Editing a nanobody against a Duganella RelE/ParE family toxin

The target is a type II toxin-antitoxin system RelE/ParE family toxin from Duganella.

Target sequence: MFTVVIRPRAAADFEASYDYYARVASPSVAESFSNDFQSVCDLIASLPEIGSRRFAHLFPGKNLRSWSLHRFPVRVVYLVGRKQVEIVAVEHERREPLSASGEQENSRSGAPLRCRAMYAVGNV

Starting nanobody, numbered sequentially along the chain: EVQLVESGGGLVQAGGSLGLSCSASGLTSVILSMGWYRQAPGKQREFVARIFRNGLTFYADTVKGRFTISRDNAKNTVYLQMNSLKPEDTAVYYCSSRDSRARTYWGQGTLVTVSS

Backbone model:
């Protein structure tokens, strides 16, 4: 299984969406969003090459992939490395992520965070 | 008034383990996530770990594989199990929570000292 890490900006994107759904819908909808995200993390940890290469041109020379959440209009954009998957964006579905978004020049960057999937089961 | 109370800090030898806990009280909204930050003397406060209601966790790279965050939603309590402690882990550890109204709360901190 690959280790899943998440860039600080992508973690912030996830948290913003989570807070949005909790505030405008309900805590239950935010939980569903988080569960759907966690399922994507588990999937790409086990099958890192499953994601679409639709946006691969944005990172020439890198193995960029994307996967959409099942129940939410949100896409996970990630890079496949040697033993890890790095989530670089968690964003509302657009035609051209990262290049066409309203995102300004990021005012800061940070070290990747470790995303640890909490599976609830099977740990006997 | 919302209050976060940390406990479990203390002195421990390098290679040892220590468990922290943090309980939230006085809540007016649902807690969405809880986490831990730390500040060593002369350094900026840094992220350690965060857990969401569904159990999703984020960890700083510096603590991966050594620290485990967990929670009890019924008690609004978060735990941090710290194993394989190093002198570099010496810091004041702060509990943090975020509620469904996007408010962030902080505890007063608990000191962890790791001696060599």
């Amino acid at each position: 299984m690959f280790t899943v890490v998440i860039r600080p900006r992508a973690a912030a994107d996830f948290e913003a969406s989570y807070d949005y759904y909790a505030r405008v819908a309900s805590p239950s909808v935010a939980e569903s969003f988080s569960n759907d995200f966690q399922s994507v993390c588990d999937l790409i940890a086990s099958l890192p090459e499953i994601g679409s290469r639709r946006f691969a041109h944005l990172f020439p020379g890198k193995n960029l992939r994307s996967w959409s959440l099942h129940r939410f209009p949100v896409r996970v954009v990630y890079l496949v490395g040697r033993k890890q998957v790095e989530i670089v964006a968690v964003e509302h579905e657009r035609r051209e992520p990262l290049s066409a978004s309203g995102e300004q020049e990021n005012s800061r960057s940070g070290a990747p965070l470790r995303c640890r999937a909490m599976y609830a089961v099977g740990n006997v | 008034e919302v209050q976060l109370v940390e406990s479990g800090g203390g002195l421990v030898q390098a290679g040892g383990s220590l468990g922290l806990s943090c309980s939230a009280s006085g809540l007016t909204s649902v807690i969405l996530s809880m986490g831990w930050y730390r500040q060593a003397p002369g350094k900026q406060r840094e992220f350690v770990a965060r857990i969401f209601r569904n159990g999703l966790t984020f960890y700083a790279d510096t603590v991966k594989g050594r620290f485990t965050i967990s929670r009890d939603n019924a008690k609004n309590t978060v735990y941090l199990q710290m194993n394989s402690l190093k002198p570099e882990d010496t810091a004041v550890y702060y509990c943090s929570s975020r509620d469904s109204r996007a408010r962030t709360y902080w505890g007063q901190g608990t000191l962890v000292t790791v001696s060599s």

All structures and binding outcomes here are computed rather than measured.

The L56Y variant's affinity is estimated to be lower than that of the starting design, the first baseline. In the binder's CDR2, L56 rests against target F14 and F37. The tyrosine variant cannot be placed reliably, but a larger ring with a polar hydroxyl may fit this hydrophobic patch poorly.

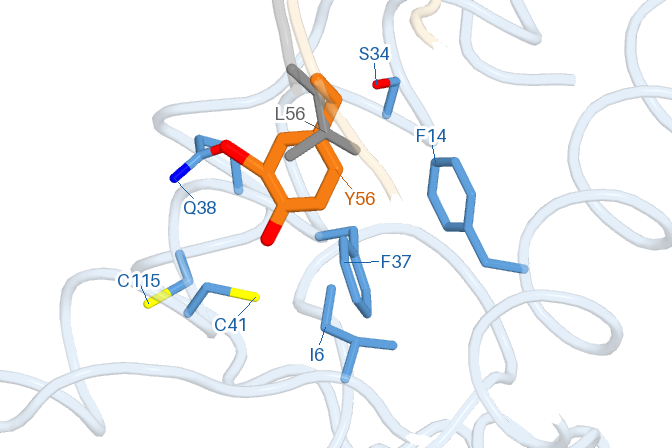
L56Y near target F14 and F37, with the old side chain gray, the new one orange and target residues blue. The close-ups each come from a single predicted structure, whose polar contacts are dashed; the discussion ignores those that don't recur across predictions.

N54D, also in CDR2, makes predicted binding weaker. N54 hydrogen-bonds to target S34 and N35, including the S34 backbone, whereas the variant has no dependable pose. Aspartate keeps the shape, so its charge or the missing amide donor is the likely cause.

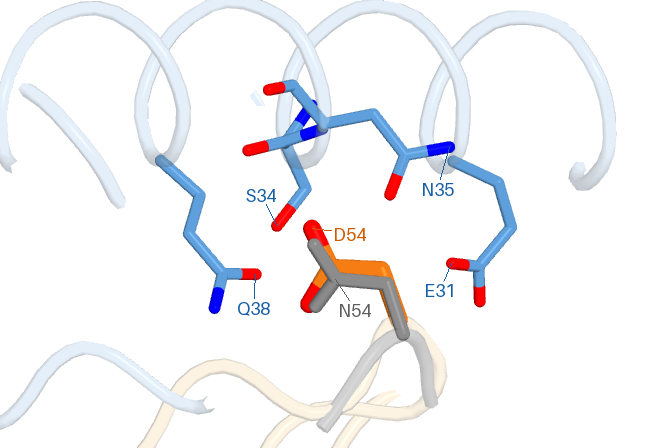
N54D laid onto the earlier pose, beside target S34 and N35.

Judged against the baseline, R53A in CDR2 is expected to diminish binding. R53 lies against target E31 and forms a salt bridge with it. Alanine cannot pair with the acid, which may be why no clear binding mode emerges.

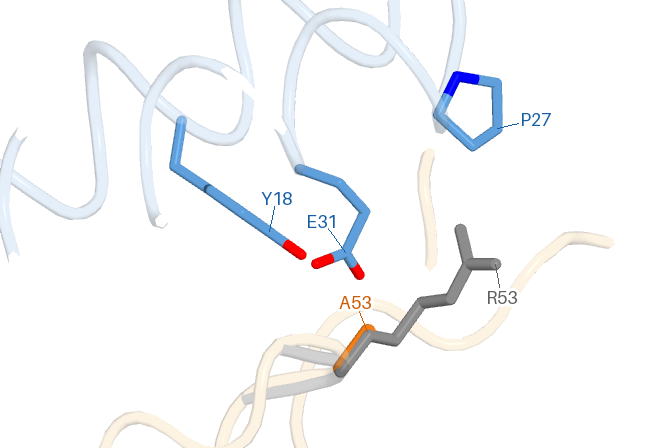
R53A overlaid on the earlier pose, with target Y18, P27 and E31.

The F52V variant's estimated affinity is far below the baseline's. In CDR2, F52 sits against target F14, E15 and Y18. The variant's placement is uncertain, and a short, branched valine probably cannot cover the surface that the ring does.

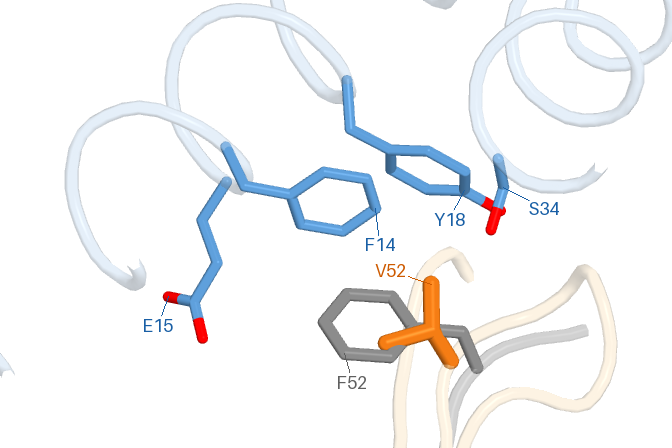
F52V superimposed on the earlier pose, among target F14, E15 and Y18.

R98G weakens modelled binding. From CDR3, R98 forms salt bridges with target E15 and D19. Glycine removes the charge and makes the backbone more flexible, and either change could account for the lack of a convincing pose.

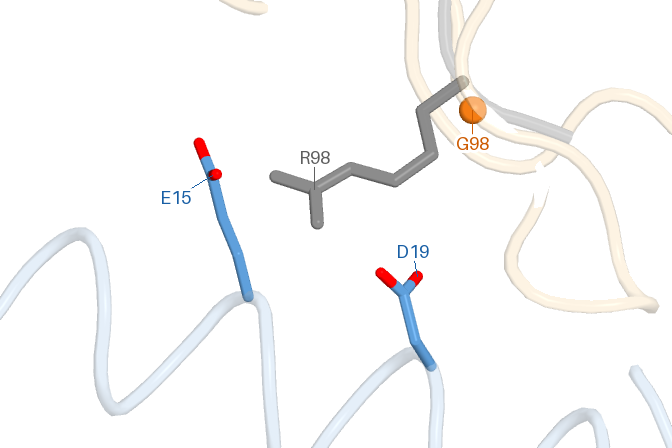
R98G beside target E15 and D19.

Compared with the baseline, R53E confers greatly diminished predicted binding. The salt bridge to target E31 becomes impossible, and the complex is poorly defined. Repulsion between like charges would explain why glutamate costs more than alanine.

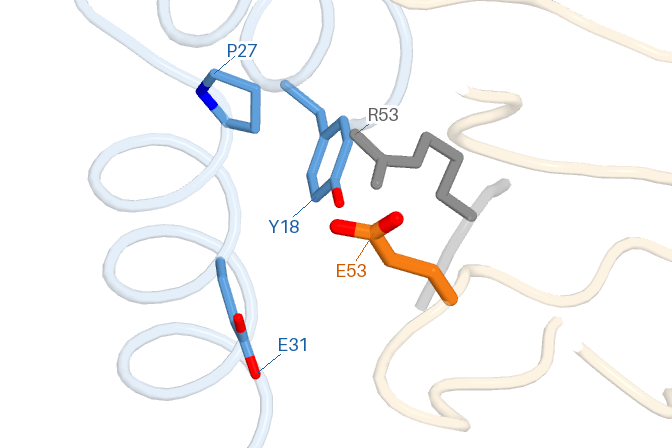
R53E with target Y18, P27 and E31.

The L32Y variant's affinity is computed to be lower than the baseline's. In CDR1, L32 nestles against target Y18 and A22. No trustworthy contacts emerge for tyrosine, which may be too bulky for this stretch of helix.

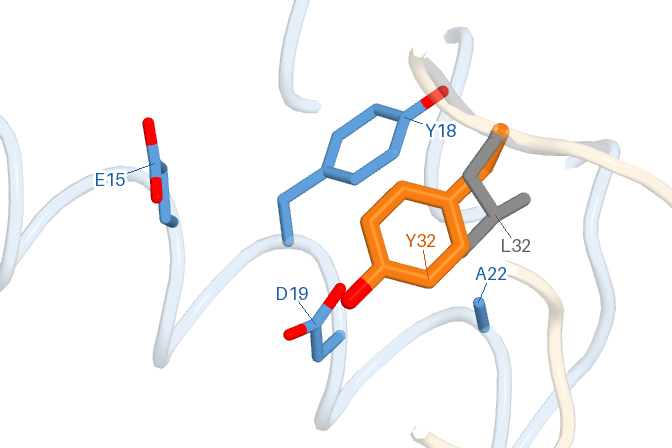
L32Y laid onto the earlier pose, near target Y18 and A22.

S100D, in CDR3, makes predicted binding stronger and joins the baseline. S100 only grazes target R23, whereas D100 lies against target P27. The binder shifts, and its L32 gains a backbone hydrogen bond to target Y18. The benefit may come from this repositioning, since the new charge has no evident salt-bridge partner.

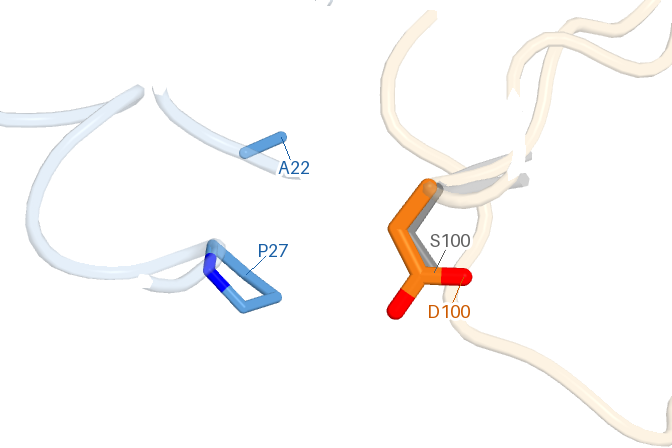
S100D with target A22 and P27.

Against this new baseline, R53H is expected to reduce binding sharply. Arginine's pairing with target E31 gives way to an uncertain pose. Histidine is shorter and mostly neutral, so, like alanine and glutamate, it presumably cannot supply the bridge, although that alone does not explain so large a loss.

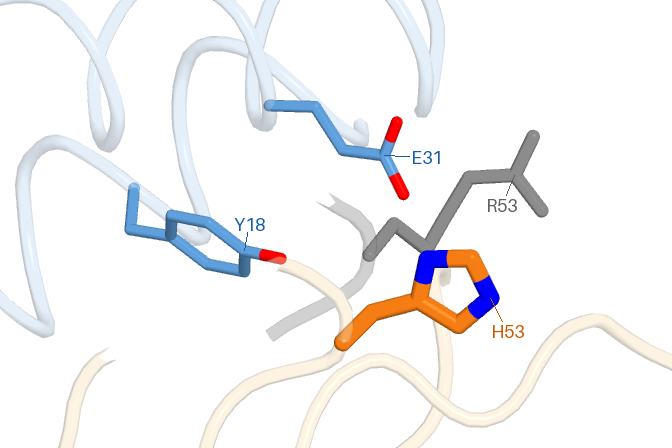
R53H near target Y18 and E31.

The L32F variant's affinity is estimated to fall below the baseline's. Where leucine meets target Y18 and A22, phenylalanine meets target A11, F14 and E15, with the binder in a different pose. As with tyrosine, the ring may not fit the space that leucine occupies.

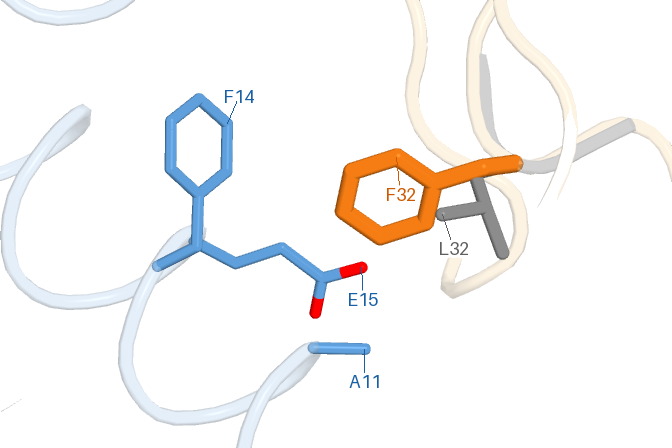
L32F with target A11, F14 and E15, the old binder laid onto the new pose.

L32H makes computed binding much weaker. Leucine's packing on target Y18 and A22 and its backbone hydrogen bond have no reliable counterpart in the variant. A polar ring seems to suit this surface even less than phenylalanine does.

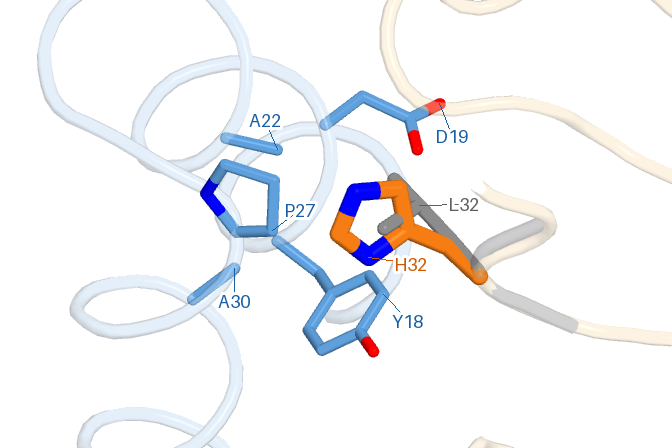
L32H overlaid on the earlier pose, near target Y18, A22 and P27.

Relative to the baseline, L32N confers far poorer predicted binding. Asparagine is close to leucine in size, yet finds no settled arrangement against target Y18 and A22. This suggests that the position needs hydrophobic character as well as a suitable size.

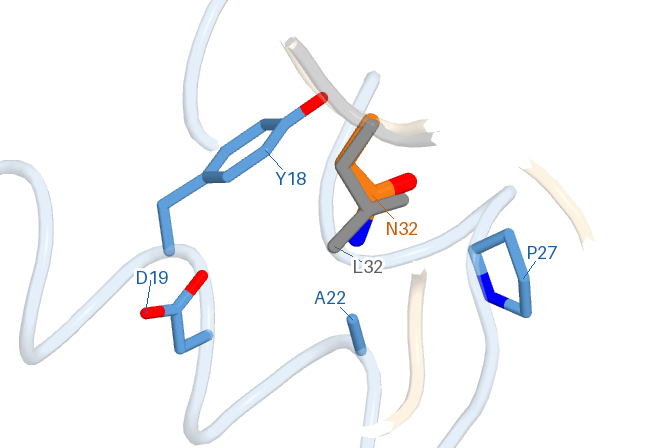
L32N superimposed on the earlier pose, beside target Y18, D19 and A22.

The R50H variant's modelled affinity is much lower than the baseline's. In CDR2, R50 forms a salt bridge with target E15. The variant cannot be positioned with confidence, and histidine probably lacks both the reach and the charge to keep that link.

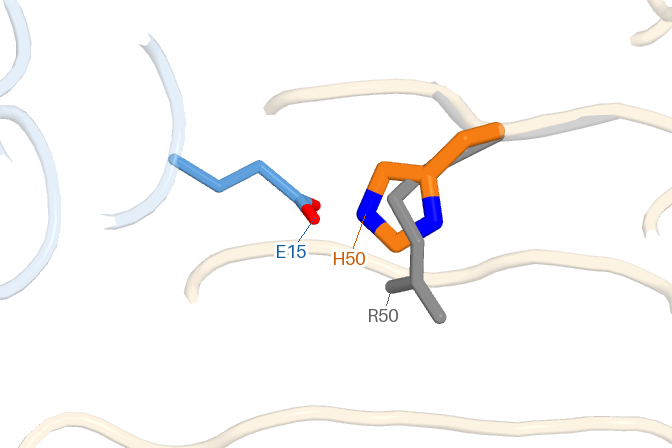
R50H laid onto the earlier pose, with target E15.

Y59Q, in CDR2, makes predicted binding far stronger, and the baseline becomes S100D/Y59Q. Y59 scarcely reaches target M118, whereas Q59 lies against target R114 and forms a backbone-to-backbone hydrogen bond with it. Tyrosine has the same backbone groups, so glutamine probably helps indirectly, its slimmer side chain letting the binder approach this target strand.

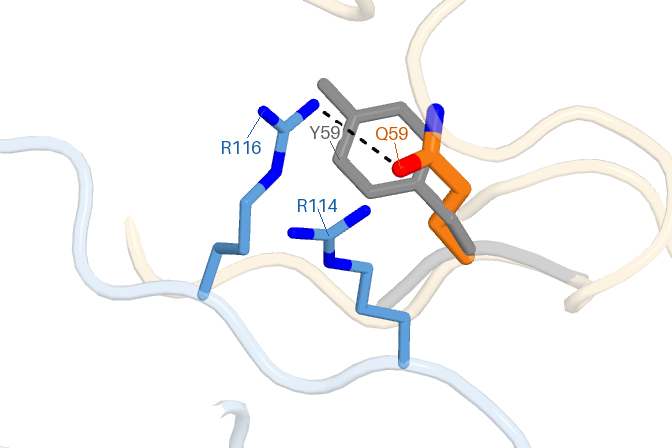
Y59Q with target R114 and R116, the old binder laid onto the new pose.

Judged against the baseline, V30L in CDR1 leaves expected binding about the same and is not kept. Both side chains touch target P27. Binder L32 loses its hydrogen bond to target Y18 and its packing on A22 and P27, and the contacts do not explain why this costs so little.

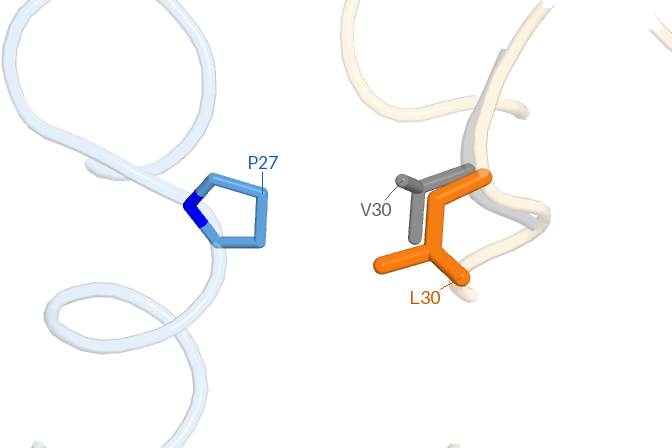
V30L beside target P27.

The A102V variant's affinity is estimated to be close to the baseline's, so alanine stays. In CDR3, A102 has no consistent partner, while valine reaches target D19 and R23. Nonpolar contact with these charged residues may be worth little, or may be offset as binder L32 loses touch with target P27.

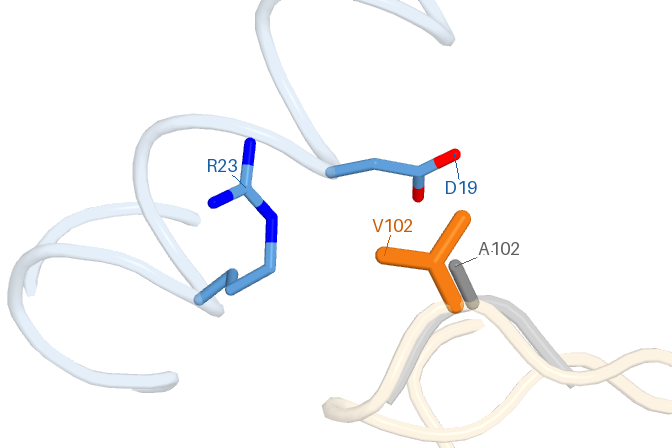
A102V with target D19 and R23.

F58L greatly weakens predicted binding. In CDR2, F58 is surrounded by target I6, A11, F14, F37 and C115. Leucine is also hydrophobic but yields no well-defined complex, suggesting that this broad patch needs the ring's size and flat shape.

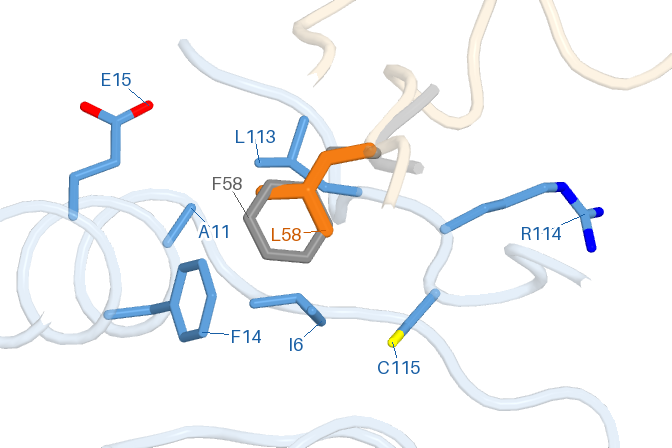
F58L among target I6, A11, F14 and C115.

Compared with the baseline, L32D confers severely diminished modelled binding. Leucine now rests on target Y18, A22 and P27, while the aspartate variant has no credible placement. Burying a charge there, near target D19, is probably costly, in keeping with the other polar replacements.

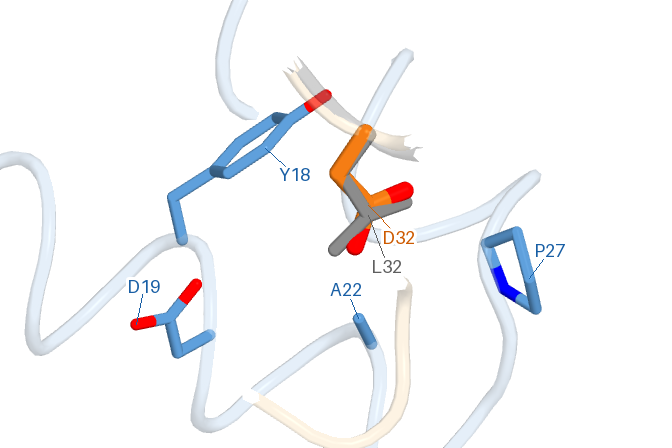
L32D overlaid on the earlier pose, with target Y18, D19, A22 and P27.

The best design overall is S100D/Y59Q, which has a confidently modelled interface and is predicted to bind far more strongly than the starting nanobody.

Final sequence: EVQLVESGGGLVQAGGSLGLSCSASGLTSVILSMGWYRQAPGKQREFVARIFRNGLTFQADTVKGRFTISRDNAKNTVYLQMNSLKPEDTAVYYCSSRDDRARTYWGQGTLVTVSS

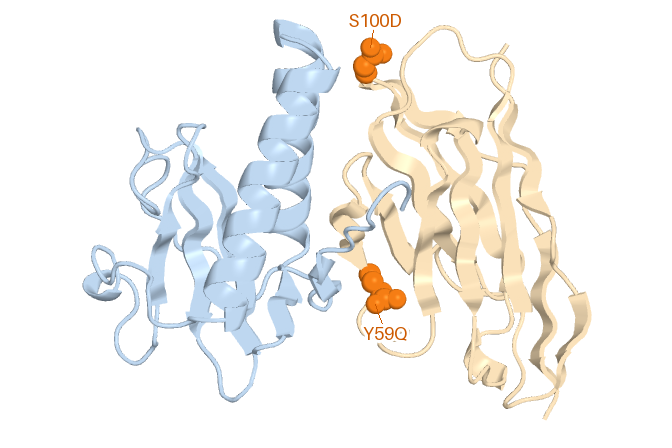
The final complex, with the target pale blue, the binder pale orange and the Q59 and D100 side chains as orange spheres.

For this target, the predictions favor a hydrophobic core built on CDR2. Binder F52 and F58 provide aromatic rings around target F14, and L56 provides an aliphatic side chain against target F14 and F37. In CDR1, L32 against target Y18, A22 and P27 is preferred to every replacement tried. Around this core, the predictions favor arginines at binder positions 50, 53 and 98, facing the target's acidic E15, E31 and D19, and a neutral amide at binder position 54 for target S34 and N35.

The predicted gains come at positions that initially make little contact, with glutamine at 59 along the target strand at R114 and aspartate at 100 beside target P27. Modestly larger aliphatic side chains at binder positions 30 and 102 bring no clear benefit. The edits the predictions disfavor are shrinking the binder's F52 or F58, enlarging L56 to tyrosine, putting a ring or polar group at 32, making 54 acidic, and removing or reversing the arginine charges.